Student: The target is a bacterial CopG family transcriptional regulator.

Target sequence: MQKISEERKHRSFRFTDSELSLIDELVDIENDRRMTIAREMNLKYKALNRTSFILYMAEERRRKYEEQGEI

Starting binder: NKVEKAKKKFQKIVKEAQKKVDDDEGENQLTRIAYEYAEAMKKAAREKSEDEAAKIIDELIEKFIKDLKKLFKEIERRKAQ

The predicted pose of the binder on its target:
């Protein structure tokens, strides 16, 4: 079965160095958590990058709005 | 033991679900849910007796299956658009 994905396009955003450092720190924390879980539960390890971390955070906020009935 | 048997049941369900996912967004959503439940199962295994942990993991598996059904309904809805 063939996976079908939308093409990713480059977009530009402006961040300070400290804002990027915060994002990168949180990515590292989450990936360390995922690595520990994957090892202990014998699951495939799938690390996040900046893009997938931002999408992960967006999905978490979407879930919050759904629980509150806002969407 | 009972905890390891319950964990292997979860792992098999994740593997079967991964075979059914056919897009990157769906795979990321599946992985997110799987890590969330795996973390809860790991905590139960660490903090509870063998019998209690196995019961909790079985309950978590039931909830995971419900969340998987919701995910695959969403995936089908996206494809219809």
């Amino acid at each position: 079965m063939q996976k079908i994905s939308e093409e990713r396009k480059h977009r530009s955003f402006r961040f300070t160095d400290s804002e990027l450092s915060l994002i990168d720190e949180l990515v590292d924390i989450e990936n360390d958590r995922r690595m520990t879980i994957a090892r202990e539960m014998n699951l495939k390890y799938k690390a996040l990058n900046r893009t997938s971390f931002i999408l992960y955070m967006a999905e978490e906020r979407r879930r919050k709005y759904e629980e509150q009935g806002e969407i | 033991n009972k905890v390891e048997k319950a964990k292997k049941k979860f792992q098999k369900i994740v593997k079967e679900a991964q075979k059914k996912v056919d897009d990157d967004e769906g795979e990321n959503q599946l992985t997110r849910i799987a890590y969330e439940y795996a973390e809860a199962m790991k905590k139960a295994a660490r903090e509870k007796s063998e019998d209690e942990a196995a019961k909790i993991i079985d309950e978590l598996i039931e909830k995971f299956i419900k969340d998987l059904k919701k995910l695959f309904k969403e995936i089908e809805r996206r494809k219809a658009q």

Tutor: All structures and binding effects here come from a computer model, not from measurement.

Student: The first step is V21D on the binder. What happens?

Tutor: It ranks worse than the start. V21 sits in a loop and only grazes target K3. The model cannot place the aspartate variant reliably, so there are no new contacts to explain the loss. V21 stays.

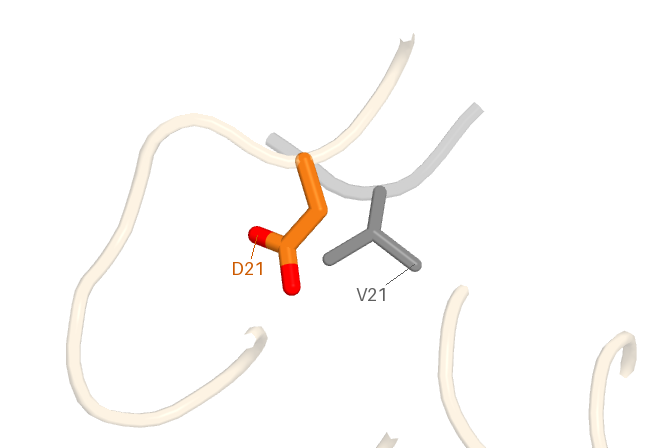
V21D, with the old side chain gray and the new one orange; target residues, blue in other close-ups, are too distant to be drawn. Each close-up shows one of several predicted models, with close polar atoms joined by dashes; the text counts only contacts that most of the models share.

Student: What about K19G/R32I?

Tutor: The pair ranks about the same as the start and is set aside. In helix 1, glycine gives up K19's faint touch on target M1. In helix 2, R32 lies against target Y56 and forms a salt bridge with E60, but sits near the positive R63. Isoleucine rests on target Y56 and E59 with neither charge interaction, so the lost attraction and lost repulsion may cancel.

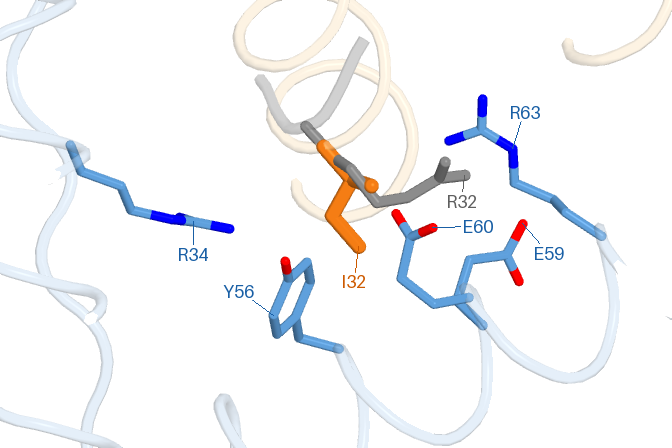
R32I beside target R34, Y56, E59, E60 and R63.

Student: How does T31M fare?

Tutor: It is predicted to bind far better. In helix 2, threonine contacts target K46, while methionine reaches both K44 and K46. A long, flexible, nonpolar side chain probably suits the hydrocarbon stems of these loop lysines. Elsewhere, binder D24 gains a salt bridge to target K46, while contacts with target M1, K3 and I4 drop away. This becomes the best design so far.

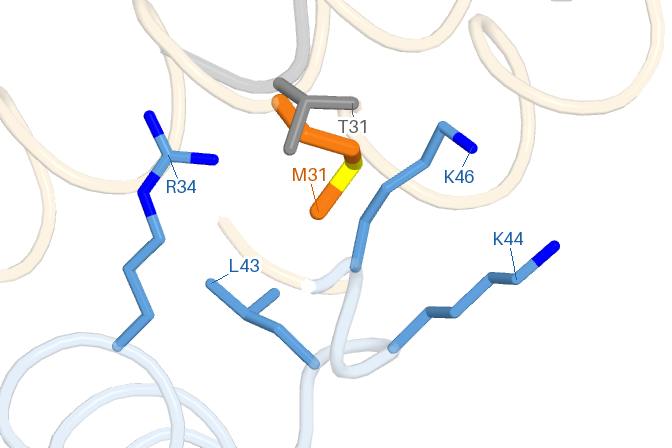
T31M with target R34, L43, K44 and K46.

Student: And adding E25L to that?

Tutor: The ranking is essentially unchanged. In this design E25, on helix 2, has no lasting contact with the target, and leucine only brushes target L55, probably burying too little surface to matter. Salt bridges appear from binder D24 to target R8 and from binder E74 to target R62, without a net benefit. E25 stays.

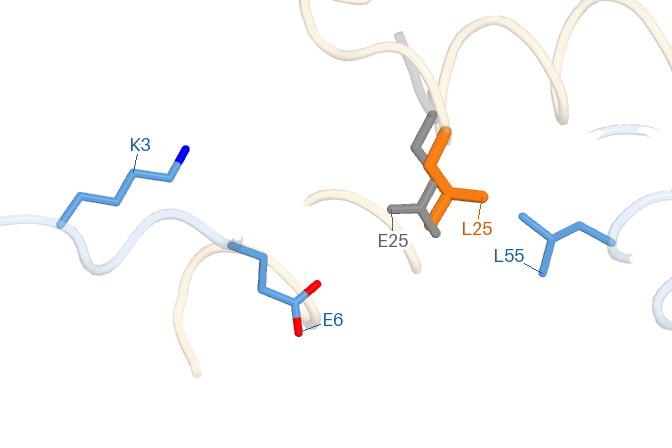
E25L near target K3, E6 and L55.

Student: What does N28D do?

Tutor: It comes out level with the best design so far. N28, in helix 2, leans on target K46 and hydrogen-bonds to it. Aspartate makes a salt bridge there instead, but binder E27 loses its own bridge to that lysine. This looks like a trade of partners, and the swap is not kept.

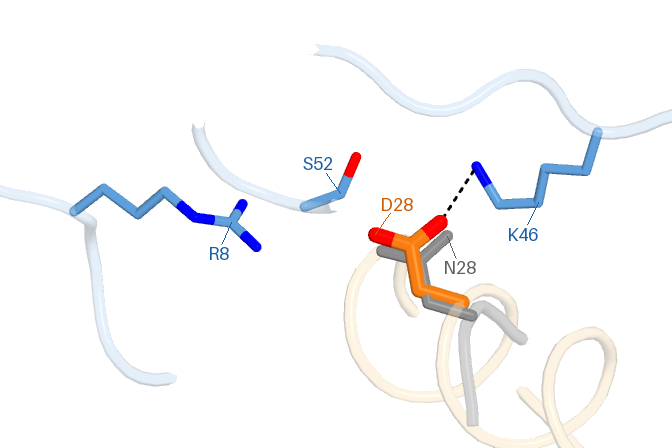
N28D among target R8, K46 and S52.

Student: And K42L?

Tutor: That is a predicted gain. K42, in helix 2, contacts target E40 and pairs with its charge. Leucine gives up the salt bridge but nestles against target I37, E40 and M41, and binder Y35 picks up contact with I37 too. Covering this largely nonpolar patch of helix seems worth more than the ion pair. K42L joins T31M in the best design so far.

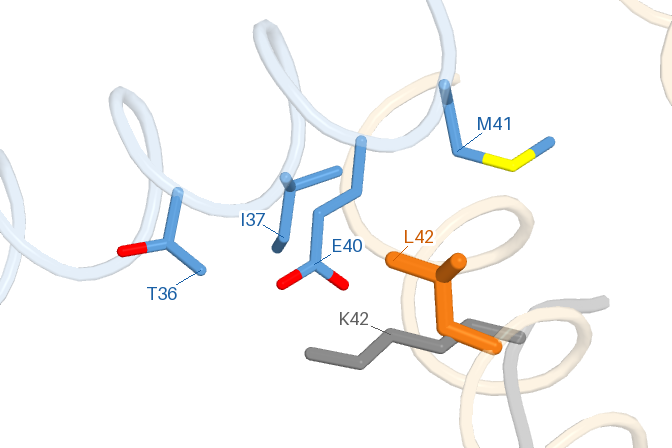
K42L with target T36, I37, E40 and M41.

Student: What comes of R32F/A38Y?

Tutor: A large predicted loss, so neither swap is kept. Beforehand, binder R32 touches target Y56 and E59 and bridges to E60, while binder A38, also in helix 2, sits against target M41. The variant has no dependable modelled arrangement. The rings may crowd the interface, but this step cannot separate their effects.

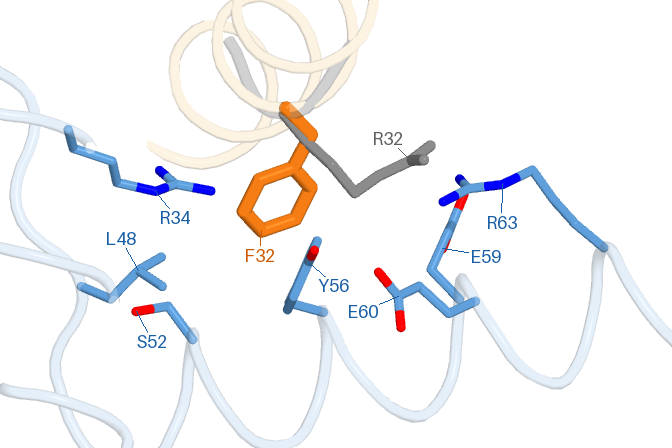
R32F amid target residues including R34, Y56, E59, E60 and R63.

Student: How about Y35W?

Tutor: It is expected to be a much weaker binder. Y35, in helix 2, lies against target R34 and I37 and hydrogen-bonds to the backbone of K44 and K46. Tryptophan spreads over target R34, I37, A38, L43, K44 and Y45, but those hydrogen bonds vanish, and binder D24 and E27 lose contacts with the loop lysines. Broader contact apparently cannot replace the tyrosine hydroxyl's hold on the backbone. Y35 stays.

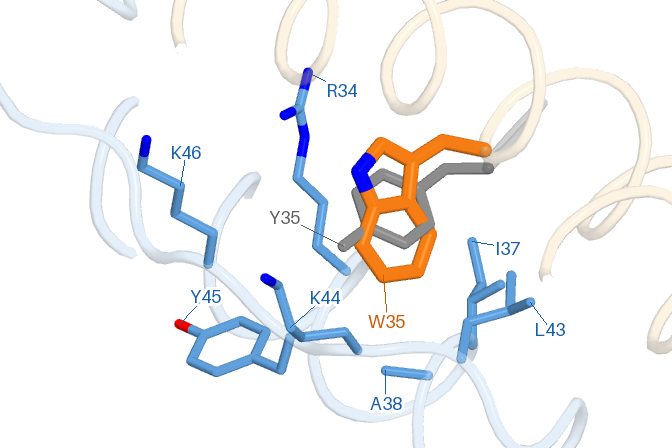
Y35W facing target R34, I37, A38 and L43 through K46.

Student: And the binder swap A38L alone?

Tutor: It ranks far worse and is dropped. Alanine fits against target M41, whereas with leucine the model finds no convincing placement for the binder. Leucine is nonpolar too, so the likely problem is size, though there are no contacts to confirm it.

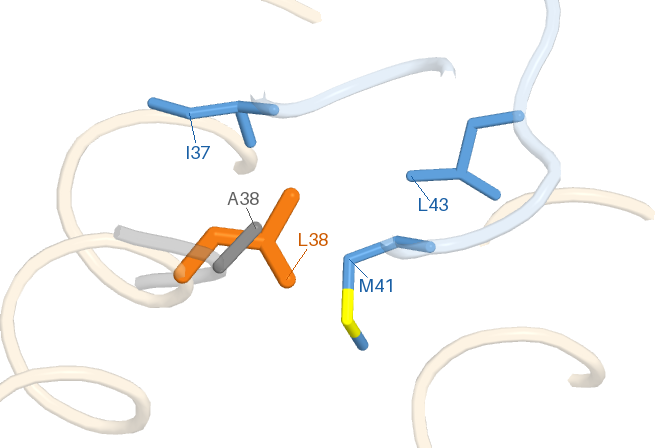
A38L next to target I37, M41 and L43.

Student: What does K73E change?

Tutor: Little, by the score. Neither lysine nor glutamate at this helix 3 position keeps in contact with the target, which probably explains why reversing the charge hardly registers. The best design so far still carries just T31M/K42L.

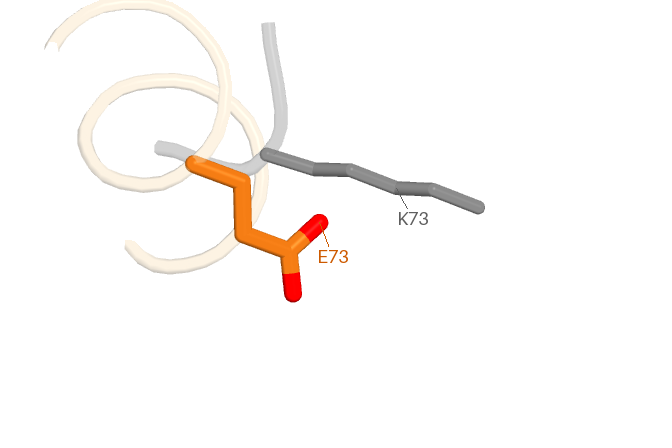
K73E, with no target residue near enough to be drawn.

Student: What about E36R/Q81Y?

Tutor: There is no appreciable predicted change, and the pair is left out. E36, in helix 2, forms a salt bridge with target R63 but lies near the negative E60. Arginine touches target R63 and now has that like charge as a neighbour, so one mismatch seems to replace another. At the binder's tail, Q81 rests on target K3, which tyrosine only skims.

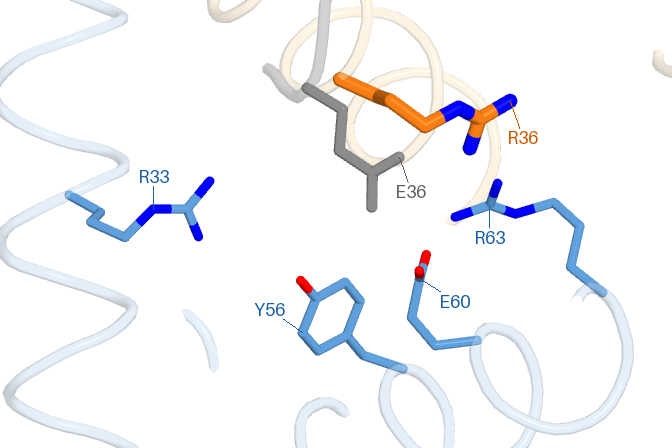
E36R with target R33, Y56, E60 and R63.

Student: And R32S/E36D?

Tutor: This pair is superior by the score. Serine gives up R32's bridge to target E60 and its contact with E59, but escapes the repulsion from R63, stays against Y56 and hydrogen-bonds to R34. Aspartate trades E36's bridge to target R63 for one to R33 and hydrogen-bonds to Y56, though it remains near E60. Binder Y35 also gains contact with target A38 and L43. Shorter polar side chains may let helix 2 settle more snugly, but neither swap can be credited alone. Both enter the best design so far.

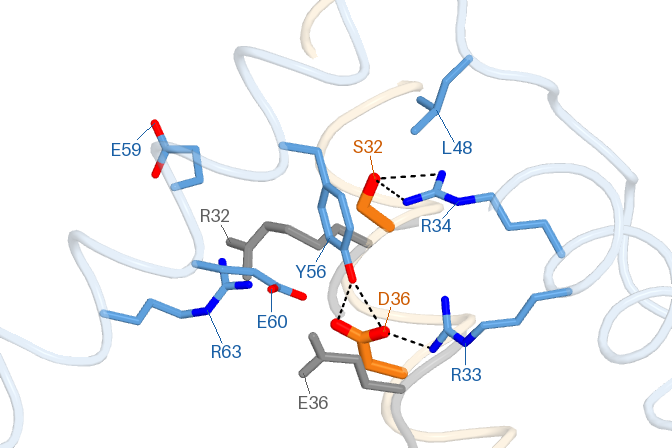
R32S/E36D amid target residues including R33, R34, Y56, E60 and R63.

Student: How does E27M do on that background?

Tutor: It ranks about equal. E27, in helix 2, forms salt bridges with target K44 and K46, while methionine simply lies along K46. Binder N28 loses some contact with that lysine, and binder E39 gains some with target R33. The bridges appear dispensable, perhaps because water competes for such charges. E27 is retained.

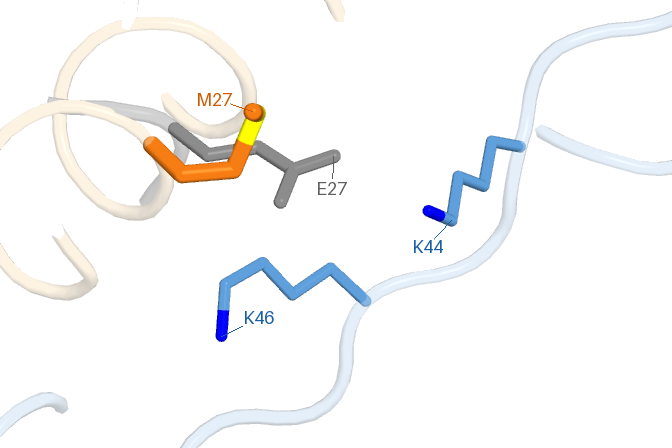
E27M beside target K44 and K46.

Student: What happens with Y35L/A38F?

Tutor: It is predicted to bind far worse and is discarded. Leucine still meets target R34 and I37, but loses tyrosine's contacts with target A38 and L43 and its hydrogen bonds to the loop backbone. Phenylalanine extends beyond target M41 to I37 and E40. Binder E27 and N28 also lose interactions with the loop lysines. Either swap could be responsible, through lost anchoring or added bulk.

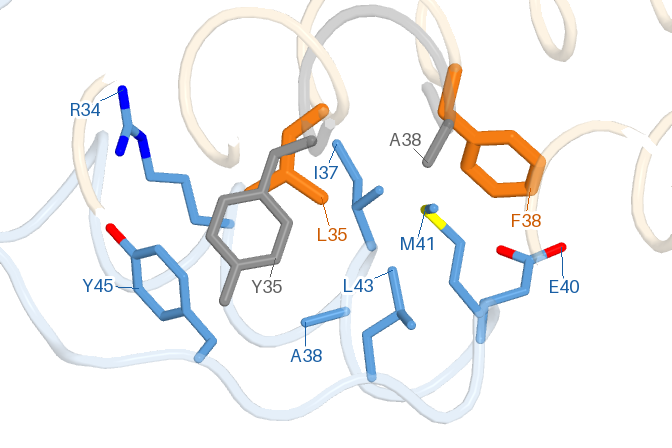
Y35L/A38F with target residues including R34, I37, E40, M41 and L43.

Student: And A38K?

Tutor: It is far inferior by the score. Lysine reaches target I37 as well as M41, but binder E39 loses its contact with target I37, and the binder's own M41 parts from target M41. The longer side chain may prop the helices apart, so alanine stays.

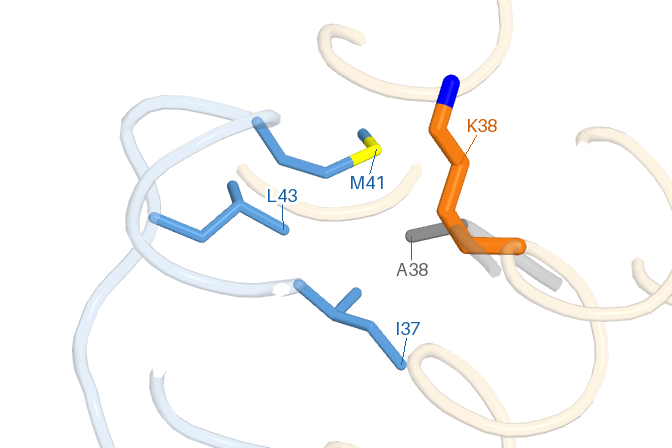
A38K near target I37, M41 and L43.

Student: What about A38H?

Tutor: Another large predicted loss, and it is not kept. Histidine likewise touches target I37 and M41, at the cost of the same neighbouring contacts, and binder Y35 leaves target L43. New contacts from binder K15 to target N42 and L43 do not compensate. Since leucine, lysine and histidine differ so much in chemistry, bulk is the most plausible shared cause.

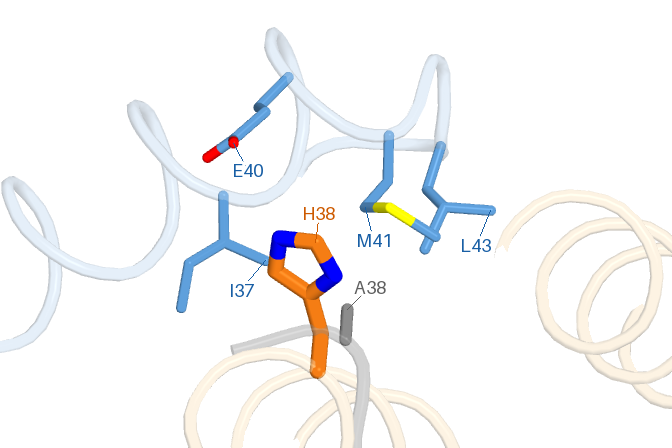
A38H with target I37, E40, M41 and L43.

Student: Which design is best overall?

Tutor: The one carrying T31M/R32S/E36D/K42L. It is predicted to bind far better than the start, and its interface is modelled with confidence.

Final binder: NKVEKAKKKFQKIVKEAQKKVDDDEGENQLMSIAYDYAEAMLKAAREKSEDEAAKIIDELIEKFIKDLKKLFKEIERRKAQ

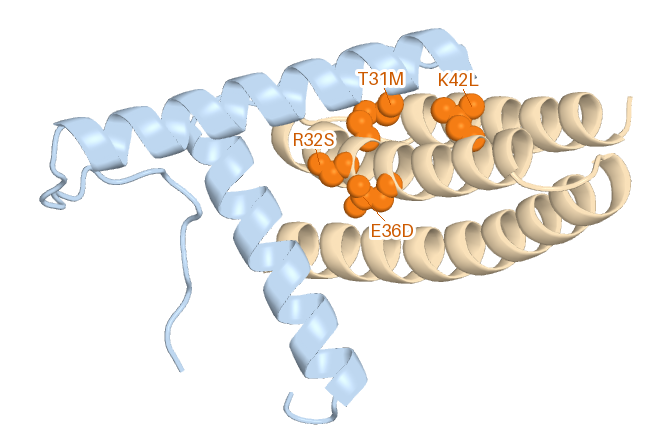
The whole final complex, with the target pale blue, the binder pale orange and the side chains that differ from the start as orange spheres.

Student: So what does this target want from a binder?

Tutor: The predictions favor an interface carried by helix 2, with K7, F10, Q11 and V14 of helix 1 helping to cover target M41 and L43. At binder position 35 they favor tyrosine, which combines nonpolar contact with hydrogen bonds to the backbone of target K44 and K46. Position 38 calls for a small side chain, here alanine, against target M41. Larger nonpolar residues pay off on either side: methionine at 31 along target K46, and leucine at 42 over target I37 and M41. At 32 and 36, short polar residues are favored as a pair, with serine and aspartate engaging target R33, R34 and Y56.

The charge changes tried at binder positions 25, 27, 28 and 73 make little predicted difference. The predictions argue against aspartate at 21 and, most strongly, against replacing Y35 or enlarging the binder's A38, even when the new side chain touches more of the target.